# Tuning a minibinder against a MarR family regulator

An aspartate sits on a helix of this target, near several arginines, and offers a binder a negative charge in otherwise largely positive surroundings. The target is a MarR family winged helix-turn-helix transcriptional regulator from the Bacteroidota/Chlorobiota group, and the binder is a 74-residue minibinder.

Target sequence: MLDKCLYFSVNSLSRIMGRLADESFGPTALSPSHAILLTTINENPGIGPNELSKILQIAPSTVTRFVDVLEKRGLIYREIEGKLSKIYNTEKGINLQPVIKSCWDSLYESYTEKLGERLSGVLNDLVKESSKKLE

Starting binder: MKVRLSDYGYYAVLETDDKELVKKLIKIFKDGDYIAKIRYDGDGYDEEKNREYAVTEEALKEAIEIMKKAIKKQ

Predicted starting complex, target first:
Amino acid sequence: MLDKCLYFSVNSLSRIMGRLADESFGPTALSPSHAILLTTINENPGIGPNELSKILQIAPSTVTRFVDVLEKRGLIYREIEGKLSKIYNTEKGINLQPVIKSCWDSLYESYTEKLGERLSGVLNDLVKESSKKLE
Amino acid sequence: MKVRLSDYGYYAVLETDDKELVKKLIKIFKDGDYIAKIRYDGDGYDEEKNREYAVTEEALKEAIEIMKKAIKKQ
Repeated sequence: MLDKCLYFSVNSLSRIMGRLADESFGPTALSPSHAILLTTINENPGIGPNELSKILQIAPSTVTRFVDVLEKRGLIYREIEGKLSKIYNTEKGINLQPVIKSCWDSLYESYTEKLGERLSGVLNDLVKESSKKLE
Repeated sequence: MKVRLSDYGYYAVLETDDKELVKKLIKIFKDGDYIAKIRYDGDGYDEEKNREYAVTEEALKEAIEIMKKAIKKQ
């Protein structure tokens, strides 16, 4: 029964992929989720928390917690313009981007070595299509 | 009880199927700049039990010690 359950299979794979991602991101001292946020800010200097929540499809409270961590680590800073919060990478945050890119490459290699690039690509496409249809 | 610990310094992943262990870990978390990721794979899905917490260095070290003790009992 469980071996034919898409729900169980997807959750199982998600945990496995999560472990691979966590292993790959050790050099950043950030979780993959925090690293994504830092990179998103680097690509969109001056972005606000509301837009971050939309782009990354995470709750506003999660954005607040993650931004606070990145700021305490000196990776980002904020500027207030009236009621708007504008968020930027610091030099330290910018300098971490090549390391983050290397971690993404390492993650890609870790699963493509076992699945192959073709299967990995087809699987990704099927998951994205399935997500859209099940919305 | 299944328990796994991955310690990356400023970031650690705390995995378990034990609901009471998750509750114990969450109780000691205090807002800080270290990252504790909870991965719960027991009965029932709960978003709060599968999320990343911003924690103090002290809270993370305590959580890691709790996990190490749980691993020894495994």

All structures and outcomes here are computed, and none has been confirmed by experiment.

That aspartate is the target's Asp22, and in the starting model the binder's Lys37 and Arg39 form salt bridges with it. The binder's Tyr11 and Ile35 lie against the target's Leu30, while its Glu52 hydrogen-bonds to the target's Ser31, Ser33 and His34. Each variant is built on the running best, initially this design, and compared with it. Mutations always refer to the binder.

## Tyr11 to Ser, Val13 to Tyr, Glu52 to Val

Mutating Tyr11 to Ser, Val13 to Tyr and Glu52 to Val ranks far worse. The variant cannot be placed reliably on the target, so only the old contacts offer clues. In strand 2, Tyr11 and Val13 both touch the target's Asp22; serine may leave a gap there and tyrosine may crowd it. In strand 4, valine cannot make the hydrogen bonds of Glu52. The starting design stays.

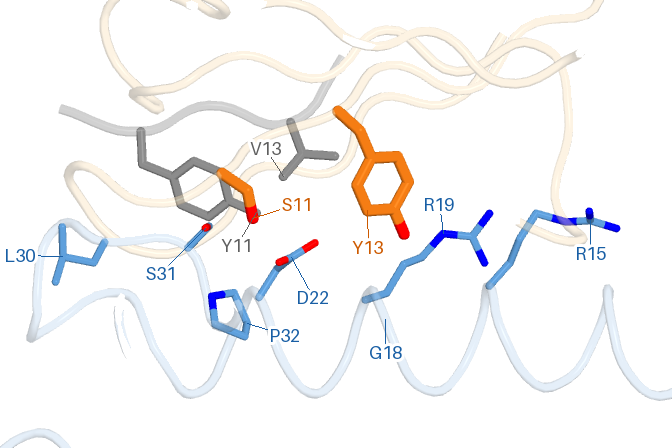
Tyr11 to Ser and Val13 to Tyr, laid onto the earlier pose near target Asp22 and Leu30, with old side chains gray, new ones orange and target residues blue. Dashes in these pictures mark polar contacts in a single prediction; the text goes by what most predictions agree on, which may be fewer bonds.

## Tyr10 to Lys, Tyr11 to Phe, Tyr45 to Phe

With Tyr10 to Lys, Tyr11 to Phe and Tyr45 to Phe, predicted affinity increases greatly. Phe11 gives up a hydrogen bond to the target's Asp22 but keeps its other contacts and adds the target's Ala29 and Pro32, so a nonpolar ring may suit this patch. In the loops, Lys10 retains the backbone hydrogen bond to the target's Arg73, and Phe45 makes no lasting contact. No mutation can be credited alone, and all three enter the new running best.

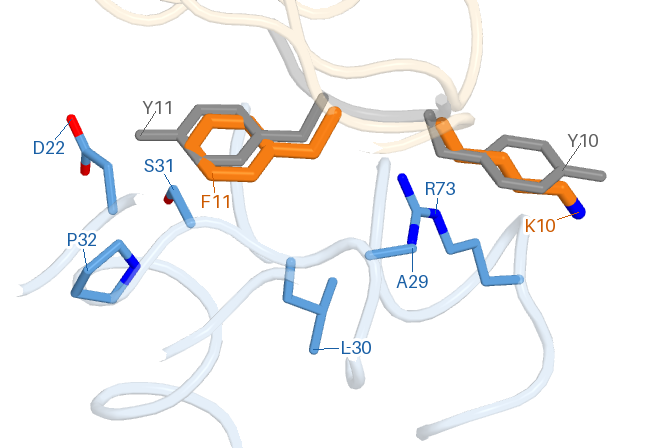
Tyr11 to Phe and Tyr10 to Lys, with target Asp22, Ala29, Leu30, Pro32 and Arg73.

## Lys49 to Leu

Changing Lys49 to Leu ranks better. Neither side chain at this loop position touches the target consistently, so the contacts do not explain the gain. Leu49 is carried forward.

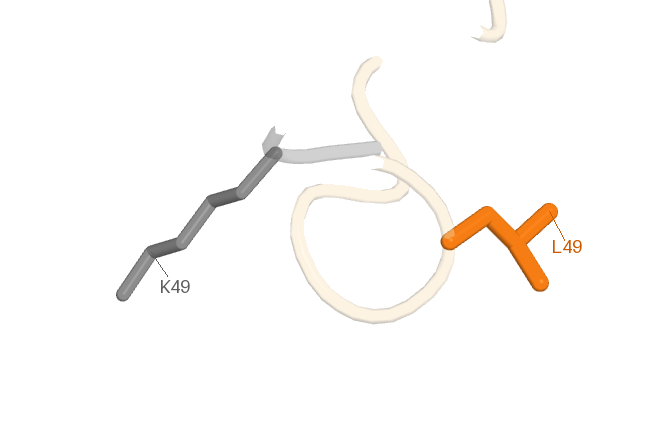
Lys49 to Leu, with the old binder laid onto the new pose and no target residue close enough to draw.

## Lys37 to Tyr, Asn50 to Asp, Arg51 to Tyr

The variant with Lys37 to Tyr, Asn50 to Asp and Arg51 to Tyr is expected to be a much weaker binder. Its pose is uncertain. Tyrosine at 37, in strand 3, cannot form the salt bridge to the target's Asp22, which may outweigh any relief from removing Arg51, in strand 4, from near the target's Arg65. Loop residue Asn50 has no regular contact to lose. None of these is kept.

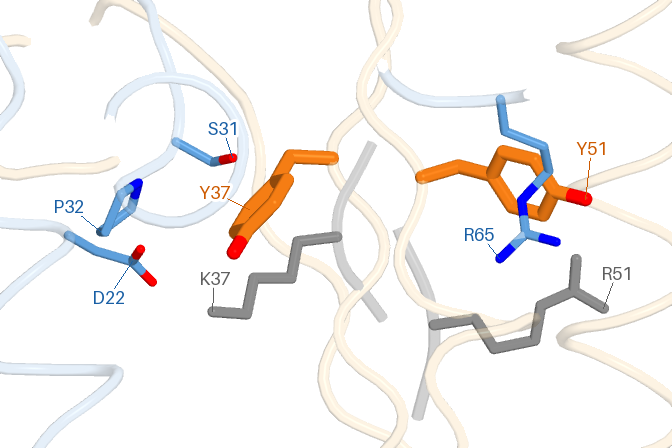
Lys37 to Tyr and Arg51 to Tyr, with target Asp22 and Arg65.

## Lys10 to Pro, Phe11 to Ile, Asp41 to Glu

Predicted affinity decreases sharply with Lys10 to Pro, Phe11 to Ile and Asp41 to Glu. Ile11 still reaches the target's Ala29 and Ser31 but loses Asp22, Leu30 and Pro32, suggesting that a branched side chain covers this patch less well than a ring. Pro10 keeps the backbone hydrogen bond to the target's Arg73. Glu41, in a loop, gains a salt bridge with the target's Arg19, but the set as a whole is dropped.

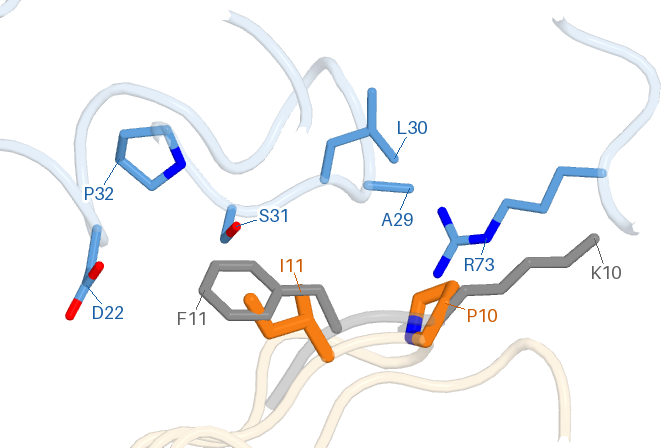
Phe11 to Ile and Lys10 to Pro, with target Asp22, Ala29, Leu30 and Arg73.

## Glu52 to Lys

On its own, Glu52 to Lys ranks far worse. No dependable pose emerges. The glutamate hydrogen-bonds to the target's Ser31, Ser33 and His34 and rests against its Phe66. Lysine reverses the charge and cannot accept hydrogen bonds, which probably undoes this polar anchor. Glu52 stays.

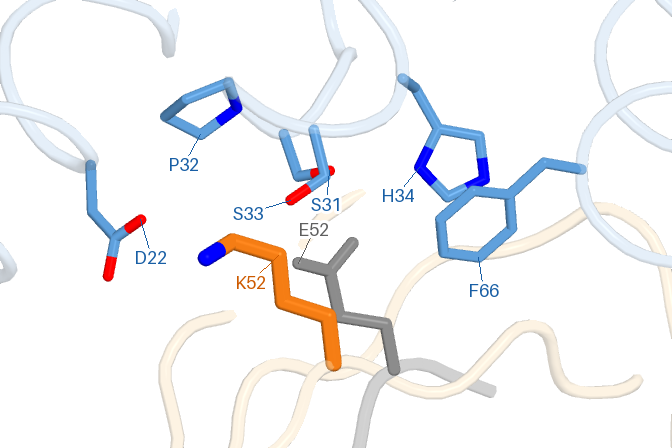
Glu52 to Lys, with target Ser31, Ser33, His34 and Phe66.

## Tyr8 to Phe, Lys37 to Arg, Ala54 to Ser, Leu60 to Phe

Together, Tyr8 to Phe, Lys37 to Arg, Ala54 to Ser and Leu60 to Phe give what is expected to be a stronger binder. Arg37 preserves the salt bridge with the target's Asp22, and loop residue Phe8 stays against the target's Glu23 and Gly26 while leaving Asp22. Ser54, in strand 4, only grazes the target, and Phe60, in helix 2, has no stable contact.

Elsewhere, the binder's Ser6 gains a hydrogen bond to the target's Glu23, and its Gly44 backbone gains one to the target's Arg15. Binder Asp31 loses its salt bridge with target Lys72. The gain may reflect this small rearrangement, and all four mutations join the running best.

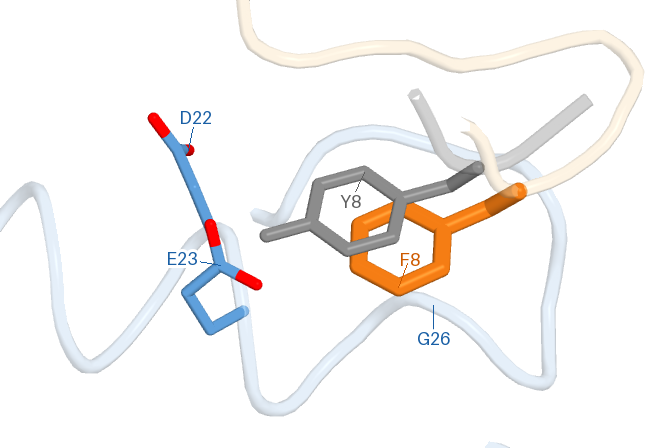
Tyr8 to Phe, with target Asp22, Glu23 and Gly26.

## Phe8 to Asn, Asp33 to Glu, Glu52 to Asp

Combining Phe8 to Asn, Asp33 to Glu and Glu52 to Asp ranks far worse. The binder's placement becomes unreliable. Asp52 keeps the charge but may be too short to reach the target's Ser31 and Ser33. Asn8 removes a ring from the target's helix, and Glu33 lengthens a loop residue lying against the target's Val69 and Lys72. Any of these could contribute, and none is kept.

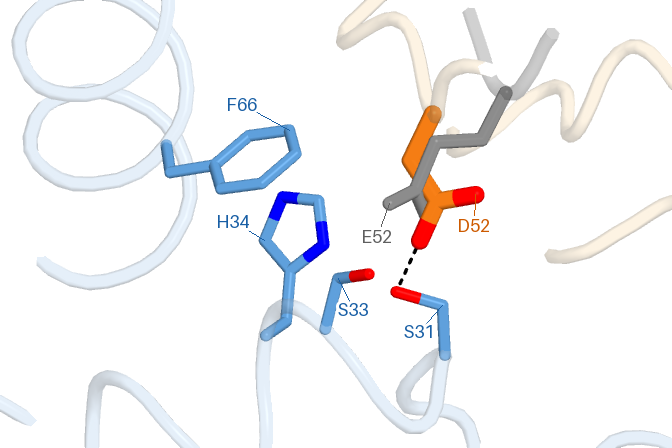
Glu52 to Asp, with target Ser31, Ser33, His34 and Phe66.

## Asn50 to Leu

Mutating Asn50 to Leu brings a large decrease in predicted affinity. The asparagine only brushes the target's Arg15, yet without it the binder's Gly44 and Phe45 both lose their hold on that arginine, and Glu52 loses its hydrogen bond to the target's Ser33. Asn50 may help shape its loop, and it is retained.

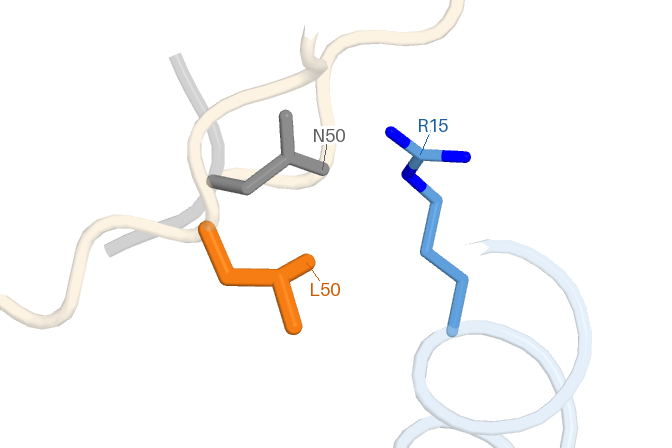
Asn50 to Leu, with target Arg15.

## Phe8 to Met, Phe11 to Met, Gly42 to Leu, Phe45 to Arg

With Phe8 to Met, Phe11 to Met, Gly42 to Leu and Phe45 to Arg, the design is expected to be a far weaker binder. Met11 keeps the ring's partners, Met8 trades the target's Glu23 for Asp22, and Leu42 keeps a backbone hydrogen bond to the target's Arg15. The clearest loss is at 45. In the running best, this phenylalanine now lies against the target's Tyr7, Phe8, Asn11 and Arg15, whereas arginine merely skims Tyr7, perhaps repelled by Arg15. The set is discarded.

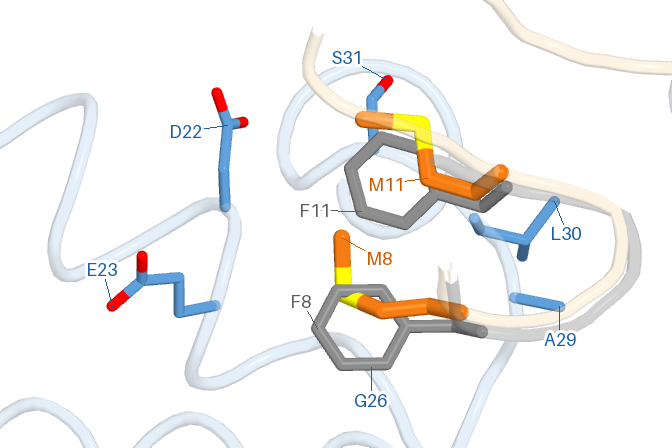
Phe11 to Met and Phe8 to Met, with target Asp22, Glu23, Gly26 and Leu30.

## Arg37 to Gln

The single mutation Arg37 to Gln ranks worse. Neutral glutamine loses the salt bridge and hardly reaches the target's Asp22, and the binder's Arg39 and Glu52 also shed contacts. Since both lysine and arginine form this bridge, positive charge appears to be what matters. Arg37 remains.

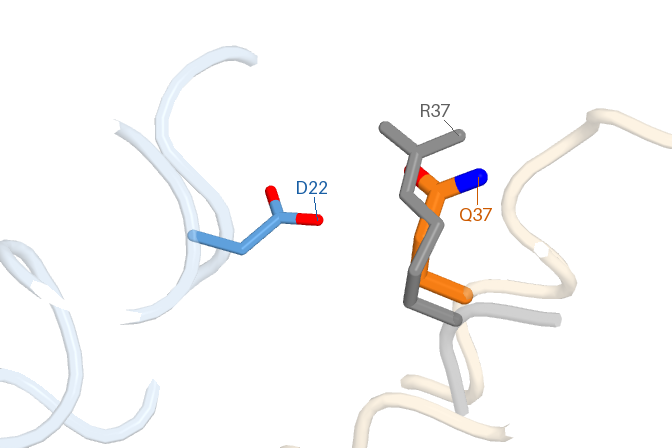
Arg37 to Gln, with target Asp22.

## Phe45 to Tyr

Returning Phe45 to Tyr leaves predicted affinity about the same. Tyrosine stays against the target's Arg15 but loses its Tyr7, Phe8 and Asn11, and the binder's Gly44 hydrogen bond disappears. Those contacts therefore seem dispensable here, with either ring adequate beside the arginine. The running best keeps Phe45.

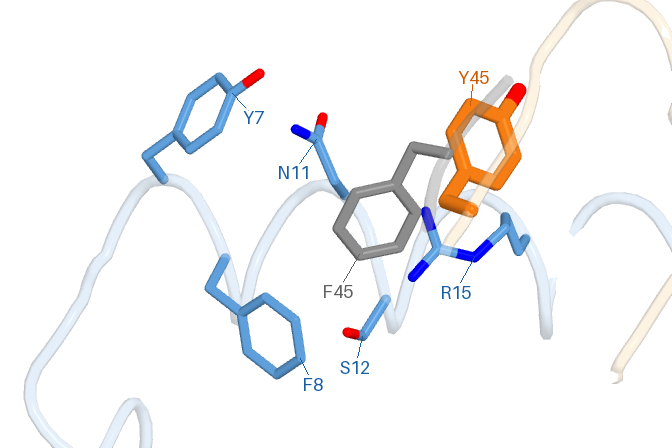
Phe45 to Tyr, with target Tyr7, Phe8, Asn11 and Arg15.

## Asp33 to Ser, Tyr34 to Phe, Ile35 to Gln, Asp41 to Ser

Asp33 to Ser, Tyr34 to Phe, Ile35 to Gln and Asp41 to Ser together rank far worse. Gln35, in strand 3, gains a hydrogen bond to the target's Arg73 but leaves its Leu30 and Val69, and Ser33 also loses that valine. Uncovering this nonpolar patch is a plausible cause. Positions 34 and 41 have little contact before or after. The running best is unchanged.

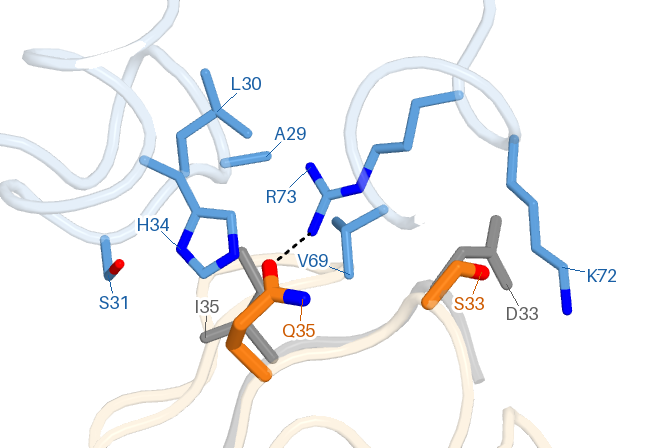
Ile35 to Gln and Asp33 to Ser, with target Leu30, His34, Val69, Lys72 and Arg73.

## Tyr34 to His

The Tyr34 to His variant ranks about level with the running best. Either ring at this strand 3 position makes only glancing contact with the target's Arg73, which probably explains the tolerance. Tyr34 is retained.

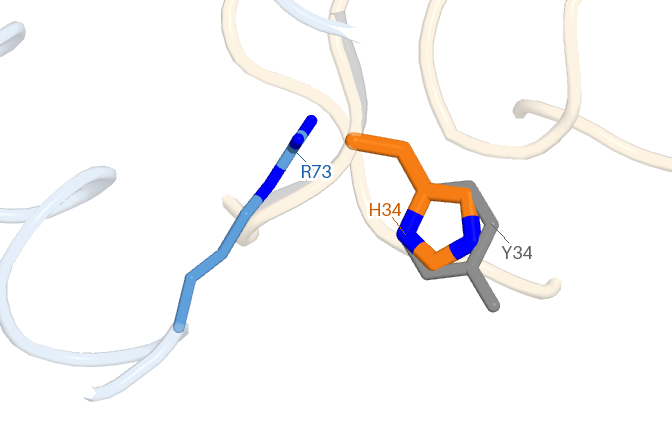
Tyr34 to His, with target Arg73.

## Arg4 to Leu, Arg39 to Glu, Gly44 to Pro

Predicted affinity decreases steeply with Arg4 to Leu, Arg39 to Glu and Gly44 to Pro. Arg39, in strand 3, bridges to the target's Asp22 and hydrogen-bonds to the backbone of its Gly18. Glutamate loses both and puts like charges together, the likeliest problem. Pro44 loses the backbone hydrogen bond to the target's Arg15. Leu4, in strand 1, removes a positive charge from near the target's Arg19, but any benefit is hidden. None is carried forward.

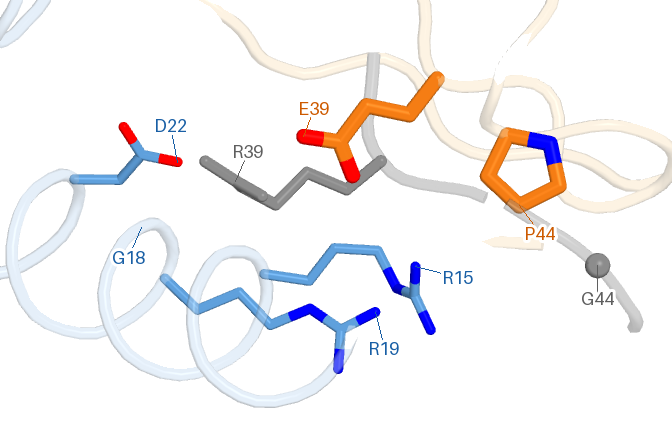
Arg39 to Glu and Gly44 to Pro, with target Arg15, Gly18, Arg19 and Asp22.

## Phe8 to Glu, Lys10 to Ala, Ile35 to Glu

A much weaker binder is expected from Phe8 to Glu, Lys10 to Ala and Ile35 to Glu. With no trustworthy pose, the reasons are tentative. Glu8 would put a negative charge beside the target's Glu23, Glu35 would put one against its nonpolar Leu30 and Val69, and Ala10 would offer less surface to its Arg73. All three are dropped.

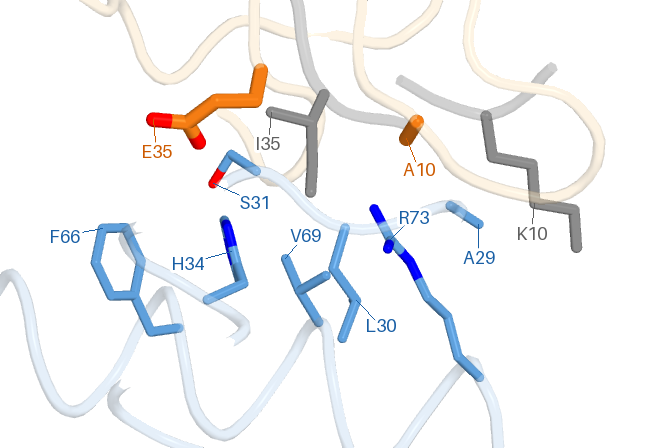
Ile35 to Glu and Lys10 to Ala, with target Leu30, His34, Val69 and Arg73.

## Phe8 to Leu, Phe11 to Ile, Glu52 to Phe

The combination of Phe8 to Leu, Phe11 to Ile and Glu52 to Phe ranks far worse. Again the pose is unresolved. Phe52 cannot hydrogen-bond to the target's Ser31 and Ser33, and the aliphatic side chains at 8 and 11 may cover less of the surface around the target's Gly26 and Leu30. The running best stands.

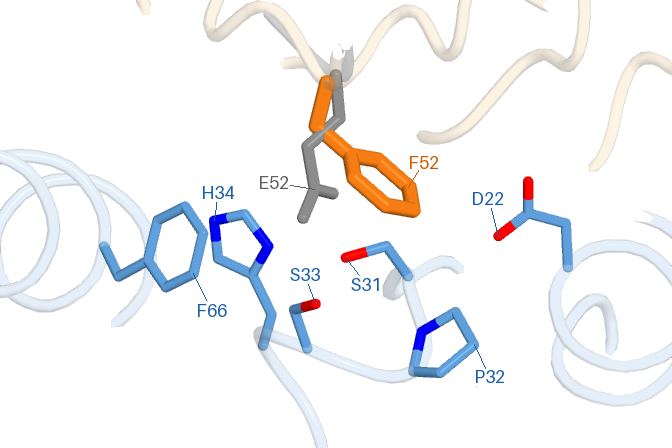
Glu52 to Phe, laid onto the earlier pose near target Ser31, Ser33, His34 and Phe66.

## Ile35 to His

Ile35 to His alone causes a large decrease in predicted affinity. Histidine gains a hydrogen bond to the target's Arg73 and still touches its Leu30 and His34, but loses Val69. The binder's Glu52 also loses the target's Ser33 and Phe66. As with glutamine, a new hydrogen bond apparently cannot replace a close nonpolar fit. Ile35 stays.

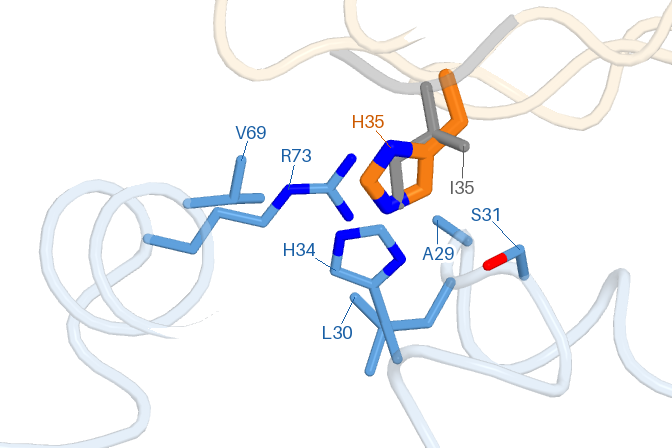
Ile35 to His, with target Leu30, His34, Val69 and Arg73.

## The best design and what the target wants

The best design carries Tyr8 to Phe, Tyr10 to Lys, Tyr11 to Phe, Lys37 to Arg, Tyr45 to Phe, Lys49 to Leu, Ala54 to Ser and Leu60 to Phe. It ranks far better than the start, and its interface is predicted with confidence.

Final binder: MKVRLSDFGKFAVLETDDKELVKKLIKIFKDGDYIARIRYDGDGFDEELNREYSVTEEAFKEAIEIMKKAIKKQ

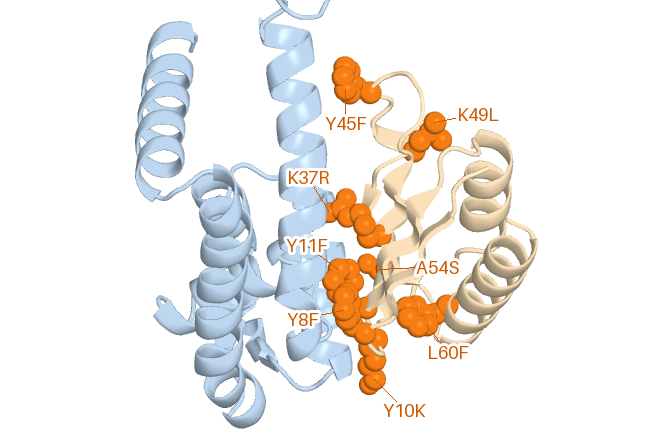
The whole final complex, with the target pale blue, the binder pale orange and side chains that differ from the start as orange spheres.

The predictions favor positive side chains at binder positions 37 and 39, facing the target's Asp22. They favor isoleucine at 35 against the target's Leu30 and Val69, and glutamate at 52 to accept hydrogen bonds from its Ser31 and Ser33. Single mutations support the choices at 35, 37 and 52, while position 39 changes only in combination.

Phenylalanine at 11, over the target's Ala29 and Leu30, and at 8, over its Glu23 and Gly26, also features in the favored design, though neither is tested alone. Position 45 accepts phenylalanine or tyrosine beside the target's Arg15, and position 34 tolerates histidine. Asn50 and Leu49 are preferred despite little direct contact.

The predictions argue against removing or reversing the positive charge facing the target's Asp22, putting polar side chains at binder position 35, and replacing the glutamate at 52.